Target, twitching motility protein PilT from Oscillatoriophycideae: MLAVDTNTFVRLLTQDDEPQYDKSLQIFQKQDIFVPDTVLLETEWVLRFAYNFKPSEICQVFRNLLGLPNVHPTNATLIAQALRWHENSLDFADALHLAQSQSCSVLYTLDAKFAKR

Starting binder, an 88-residue minibinder: HELEREEAEREERDYAREKREFEKLMRRYVQELKELAERGASEEELRRKYEELKRKMRRSGNRELWELYSRRFEYVYDYILQLARLRQ

Predicted complex (target, then binder):
């Protein structure tokens, strides 16, 4: 399983550089791909600010990417919920944090105490 | 109590407007960096432009929004820099 960086996703999703798109496509076709939550966050920033994607467009391309059988997010259910909230006007970083907080309530509470040190 | 609610609603509208304006400014500055990179600017030229735009965005007036968006602006600048390296 291969973890890929934000640049690779952006090449694939925007197709703004044909040689790099072809390289990215070959990577995605050959093996199982792990997508960290931080890469999704960073990709949303790039798509929003460098390519002027709207939330609905970002959600559509993320759903298409994460719907591929060889693409593995950390938790598909949580990410799907975050995309639904983002499409309905919640900032994606906030939506993802909220979704993760719902599933990790006990761990989140302990982290809050340690963060307060 | 009705005045307090009206005040809170106005503050929400003002914040939402300021956030949209700040994001619009950030998108414009990101486009300036992209255009500079597409014209073949050196990494040092891109860095100097980024620092200039960062100072302008910081001076645009909303410190809370600047703190919220400064890391995103830096990340997108690093992305543009990496893209320019790959194309050279």
């Amino acid at each position: 399983m291969l973890a890929v960086d934000t640049n690779t996703f952006v090449r694939l999703l925007t197709q703004d550089d044909e040689p790099q798109y072809d390289k990215s496509l070959q990577i995605f076709q050959k093996q199982d791909i792990f997508v960290p939550d931080t890469v999704l966050l960073e990709t949303e920033w790039v798509l929003r600010f460098a390519y002027n994607f709207k939330p609905s467009e970002i959600c559509q391309v993320f759903r298409n990417l994460l719907g591929l059988p060889n693409v593995h997010p950390t938790n598909a259910t949580l990410i799907a919920q975050a995309l639904r909230w983002h499409e309905n006007s919640l900032d994606f970083a906030d939506a993802l944090h909220l979704a993760q907080s719902q599933s990790c309530s006990v761990l989140y509470t302990l982290d809050a105490k340690f963060a307060k040190r | 109590h009705e005045l307090e609610r009206e005040e809170a609603e106005r503050e929400e509208r003002d914040y939402a407007r300021e956030k949209r304006e700040f994001e619009k400014l950030m998108r414009r500055y990101v486009q300036e960096l992209k255009e500079l990179a597409e014209r073949g600017a050196s990494e040092e030229e891109l860095r100097r432009k980024y620092e200039e735009l960062k100072r302008k965005m910081r001076r645009s007036g909303n410190r809370e929004l600047w703190e919220l968006y400064s890391r995103r602006f830096e990340y997108v600048y690093d992305y543009i820099l990496q893209l320019a390296r790959l194309r050279q």

The site is largely helical. Target residues W45, V46, F49, A50 and Y51 form a mostly hydrophobic patch, bordered by the charged R11, D16, E42, R48 and D91. The starting binder meets it with helix 1 (E23, M26, R27, V30, K34) and helix 3 (Y69, R72, Y75, V76, Y79, R87). All structures and effects described here are computed, and none is measured.

Each design is made from the incumbent, the best binder up to that point, and compared with it. Substitutions always refer to the binder.

## Design 1: V76T/L83K

Consider V76T/L83K. Relative to the starting binder, predicted affinity is sharply lowered. Binder V76, on helix 3, originally rests against target W45 and V46, while L83 only grazes target R11, D16 and Y51. The variant cannot be placed reliably, so its contacts are unknown. A hydroxyl in the hydrophobic patch or a positive charge near R11 could each be costly.

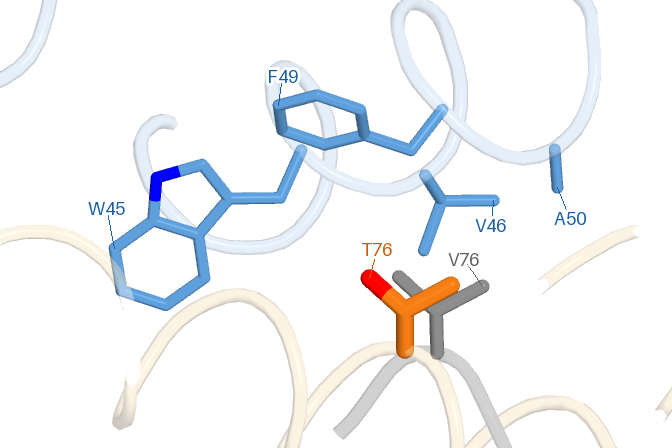
V76T beside target W45, V46, F49 and A50, with the old side chain in gray, the new one in orange and target residues in blue. Only one of the repeated predictions is pictured each time, with dashes for its possible hydrogen bonds; some don't hold up in repeat predictions, and the text doesn't count them.

## Design 2: M26L/Y75N

The verdict on M26L/Y75N is reduced binding in the model. On helix 1, leucine keeps the contact that methionine makes with target F49. On helix 3, asparagine retains the tyrosine's hydrogen bond to target E42 and its contact with W45, but no longer reaches T6 or V46. Binder Y69 also leaves F49, and R87 loses its salt bridge to target D16. The missing ring plausibly matters most.

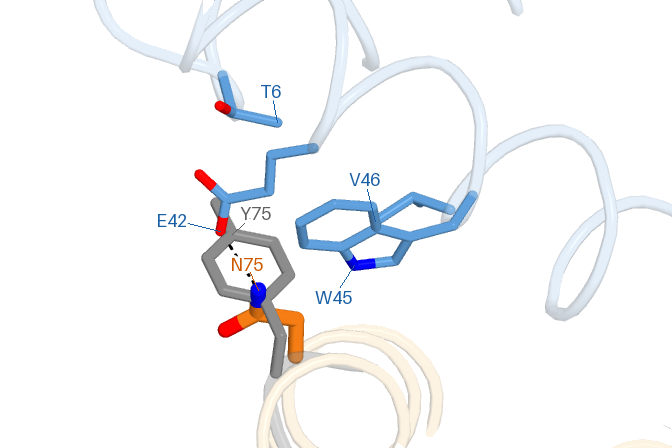
Y75N with target T6, E42, W45 and V46.

## Design 3: R72E/L86E

Once R72E/L86E is introduced, the binder is predicted to bind more tightly. Binder R72 pairs with target D91 but lies close to the like-charged R48. Glutamate instead forms a salt bridge with R48 and still lies against W45. Further along helix 3, L86 scarcely meets the target, whereas E86 pairs with target R11.

Binder V76 gains contact with F49, although Y79 loses its hydrogen bond to R11 and R87 releases D16. Matching the target's arginines with acids appears to outweigh these losses. Both substitutions are carried forward.

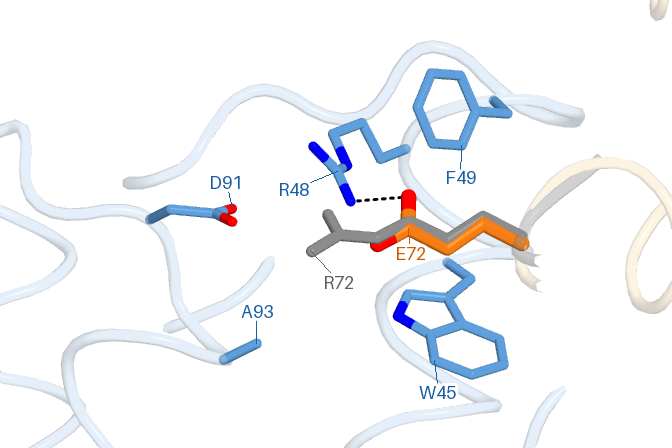
R72E with target W45, R48, F49, D91 and A93.

## Design 4: E72H/E86V

The E72H/E86V change seems to hurt predicted binding. Histidine hydrogen-bonds to target W45 and touches F49, but the salt bridge to R48 is gone. Valine gives up the bridge to target R11 and merely brushes Q20. Binder Y79 and R87 recover polar contacts with R11 and D16, which apparently do not compensate for removing both acids.

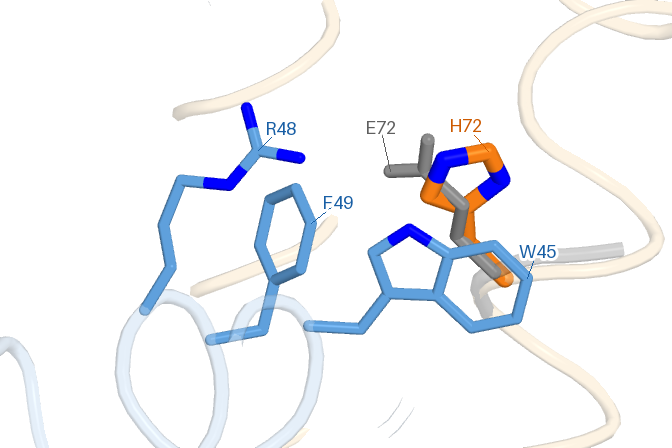
E72H with target W45, R48 and F49.

## Design 5: E23D/Y79W

When E23D/Y79W is introduced into the incumbent, predicted binding improves. The shorter acid on helix 1 preserves the salt bridge to target R48 and the contact with F49. Tryptophan keeps the tyrosine's contacts with target V10, V46 and Y51, including the hydrogen bond to Y51, and extends to N7 and R11.

Binder K19 now meets target D91 and pairs with D94, while V30 loses A50, V76 loses V46 and Y75 loses its hydrogen bond to T6. The broader ring is a plausible source of the gain, though it is not tested alone. This design becomes the incumbent.

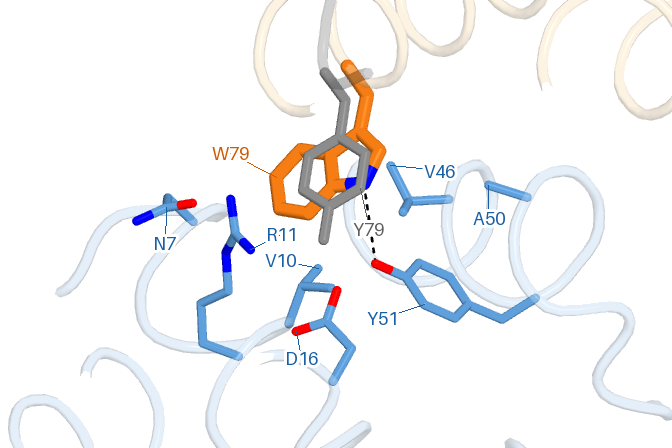
Y79W with target N7, V10, R11, D16, V46, A50 and Y51.

## Design 6: A16R/L83R

Consider A16R/L83R. Computed affinity falls below that of the incumbent. Position 16 on helix 1 goes from no stable contact to a marginal one with target S89. Unlike the peripheral leucine, binder R83 hydrogen-bonds to target N7, but it also lies against the like-charged R11. Binder W79 loses its R11 contact and its hydrogen bond to Y51, and Q82 its bond to N7, suggesting that the new arginine disturbs its neighbours.

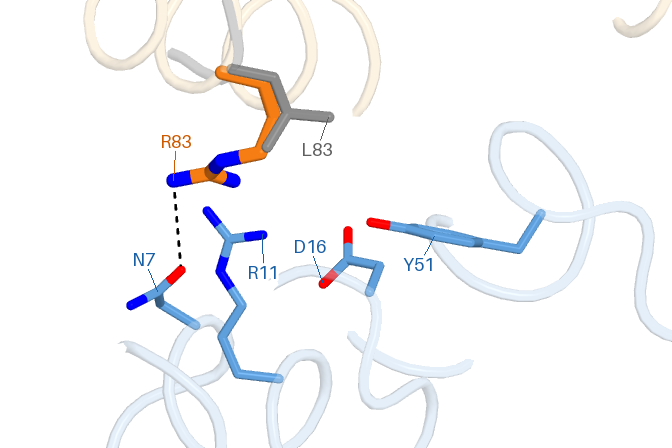
L83R with target N7, R11, D16 and Y51.

## Design 7: E72Q/V76A

The predicted verdict on E72Q/V76A is reduced binding. Glutamine stays against target W45 and adds F49, but offers R48 a neutral hydrogen bond in place of a salt bridge. Alanine loses the valine's contact with W45 and hardly reaches F49. Binder K19 also loses a salt bridge to target D91. Weaker charge pairing and poorer hydrophobic filling may both contribute.

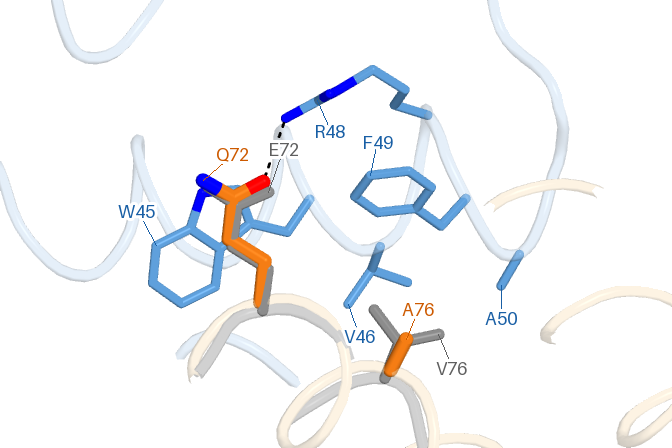
E72Q and V76A with target W45, V46, R48, F49 and A50.

## Design 8: K34R/Y75K

Once K34R/Y75K is introduced, the binder is expected to be much weaker. Arginine on helix 1 reproduces the lysine's hydrogen bond to the backbone of target A50. Binder K75, however, touches only target E42, abandoning T6, W45, V46 and the hydrogen bond to E42. Binder E72 also loses its bridge to R48. As with asparagine, the likely problem is that nothing replaces the surface covered by the tyrosine ring.

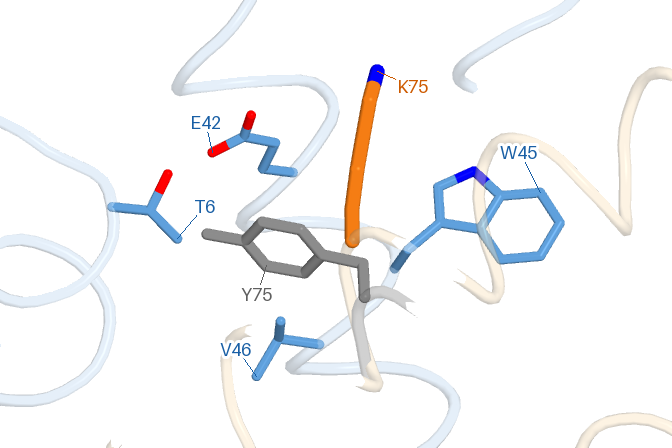
Y75K with target T6, E42, W45 and V46.

## Design 9: W79L/E86P

The W79L/E86P change seems to hurt predicted binding severely. In the incumbent, W79 spans target N7, V10, R11, V46 and Y51, and E86 binds R11 and Q20. No dependable binding mode emerges for the variant. Leucine is smaller and cannot form a side-chain hydrogen bond, while proline removes the charge and may distort helix 3. Either could be responsible.

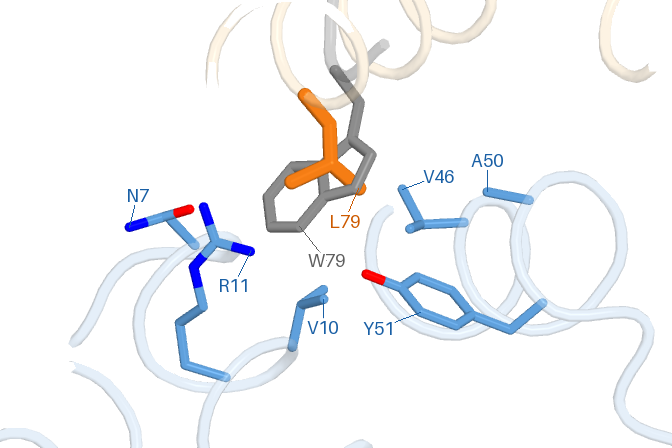
W79L with target N7, V10, R11, V46, A50 and Y51.

## Design 10: M26F/V76T

When M26F/V76T is introduced, modelled binding declines steeply. Both original residues touch target F49, and V76 also touches W45. The variant's position on the target is too uncertain to assign contacts. A second large loss involving threonine suggests that position 76 tolerates polarity poorly, although phenylalanine at 26 could also crowd F49.

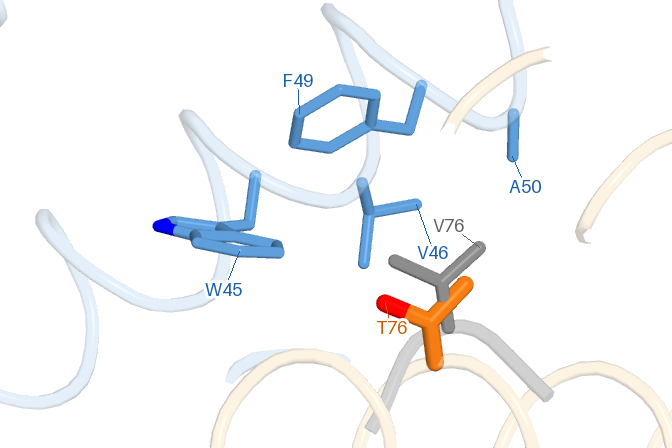
V76T with target W45, V46, F49 and A50.

## Design 11: E12D/V30I

Consider E12D/V30I. Predicted affinity is neither appreciably raised nor lowered. Both positions lie on helix 1, where aspartate drops a fleeting contact with target K116 and isoleucine meets F49 as valine does. Binder E72 gains a hydrogen bond to target W45, and K19 loses its bridge to D91. Position 30 appears to accept an extra methyl group, but the incumbent is retained.

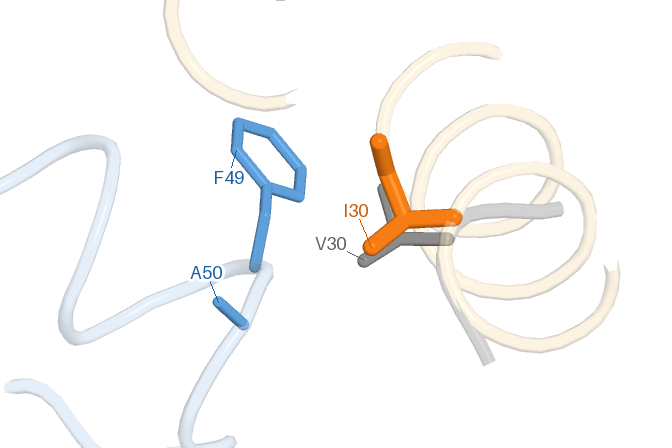
V30I with target F49 and A50.

## Design 12: E12L/D23S

The computed verdict on E12L/D23S is reduced binding. Leucine, like aspartate before it, makes no lasting target contact at position 12. Serine gives up the salt bridge from binder D23 to target R48 and only skims R48 and F49. That lost charge pair is the likelier cause, and a new hydrogen bond from binder E72 to W45 does not appear to offset it.

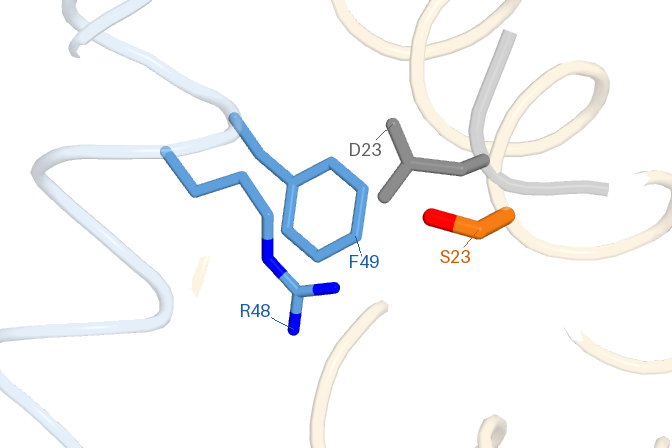
D23S with target R48 and F49.

## Design 13: H1S/M26V

Once H1S/M26V is introduced, the binder is modelled as a tighter one. Position 1, in the terminal loop, has no stable target contact before or after. Valine keeps the methionine's contact with target F49. Binder E72 gains a hydrogen bond to W45 and a contact with F49, while D23 leaves F49 and K19 loses its bridge to D91. These small shifts do not clearly explain the gain. Both substitutions enter the incumbent.

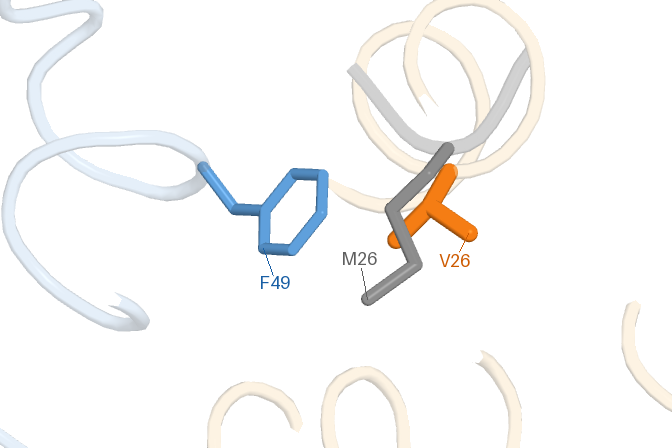
M26V with target F49.

## Design 14: D23H/L83K

The D23H/L83K change seems to hurt in the prediction. Histidine trades the salt bridge to target R48 for glancing contacts, and binder E72 loses both its own bridge to R48 and its hydrogen bond to W45. Lysine, replacing the loosely engaged leucine, pairs with target D16 but sits near R11. The result is consistent with a preference for acids over bases around these arginines.

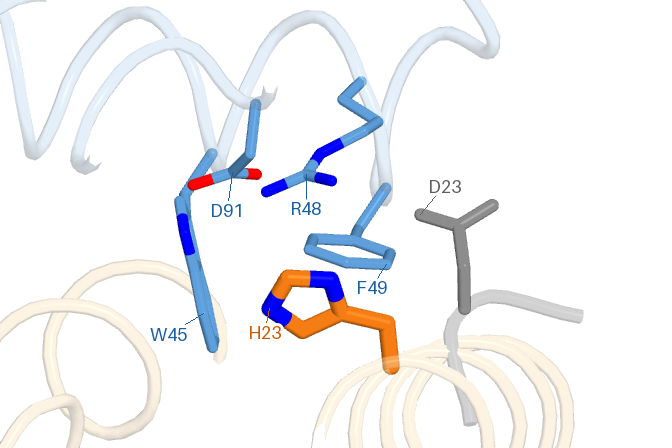
D23H with target W45, R48, F49 and D91.

## Design 15: V76W/W79Y

When V76W/W79Y is introduced into the incumbent, predicted binding declines sharply. The valine's contacts with target W45 and F49 and the tryptophan's spread from N7 to Y51 give way to a complex that cannot be modelled with confidence. Because earlier designs accommodate tyrosine at 79, the more probable cause is that tryptophan is too bulky at 76.

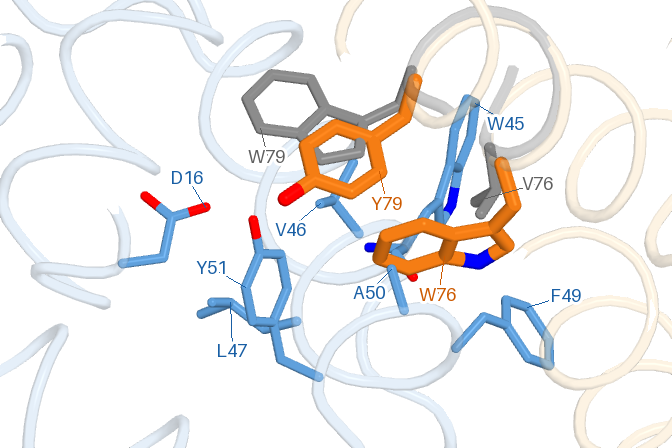
W79Y and V76W, with the variant laid onto the earlier design's pose, beside target D16, W45, V46, L47, F49, A50 and Y51.

## Design 16: Y15W/Y69L

Consider Y15W/Y69L. Relative to the incumbent, expected affinity is lowered. On helix 1, tryptophan reaches target K113, where tyrosine has no persistent contact. On helix 3, leucine loses the tyrosine's contact with target F49, and binder E72 loses its hydrogen bond to W45. A new peripheral contact apparently cannot repay these losses at the central patch.

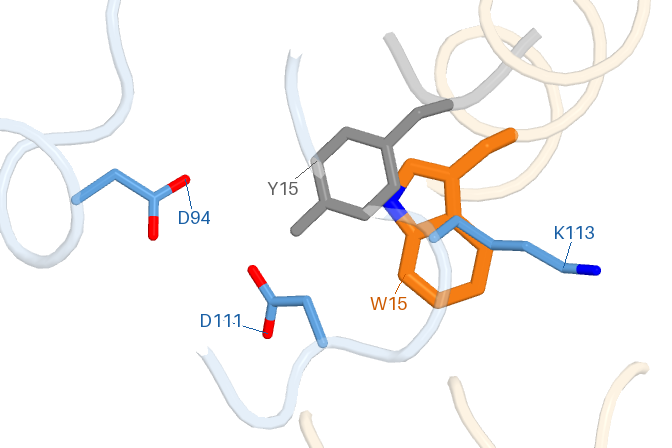
Y15W with target D94, D111 and K113.

## Final design and preferences of the site

The best overall is design 13, which carries H1S/E23D/M26V/R72E/Y79W/L86E. Its interface is modelled confidently, and it is predicted to bind far better than the starting binder.

Final binder: SELEREEAEREERDYAREKREFDKLVRRYVQELKELAERGASEEELRRKYEELKRKMRRSGNRELWELYSREFEYVYDWILQLARERQ

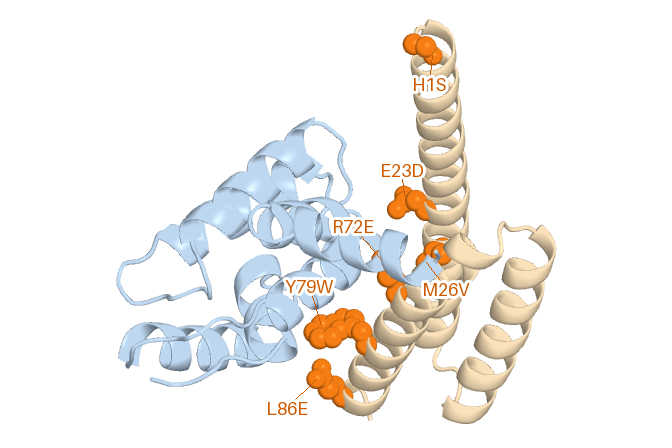
The whole final complex, with the target in pale blue, the binder in pale orange and side chains that differ from the start as orange spheres.

Because substitutions are tested in pairs, preferences at single positions are inferences. The predictions favor a hydrophobic centre built on binder helix 3. Tyrosine at 75 covers target T6, W45 and V46 while hydrogen-bonding to E42. Valine at 76 fits against W45 and F49, and a large aromatic at 79, preferably tryptophan, spans V10, R11 and V46 and bonds to Y51. Target F49 is further enclosed by binder Y69 and by modest aliphatic residues, valine at 26 and valine or isoleucine at 30.

Around this centre, the predictions favor acids at binder positions 23 and 72 for target R48, and at 86 for target R11. Binder K19 pairs with target D94, R27 and K34 bond to the backbone of R48 and A50, and Q82 bonds to N7. The models argue against neutralizing the acids, placing a positive charge at 83, removing the ring at 69, 75 or 79, and putting a smaller, more polar or much larger residue at 76.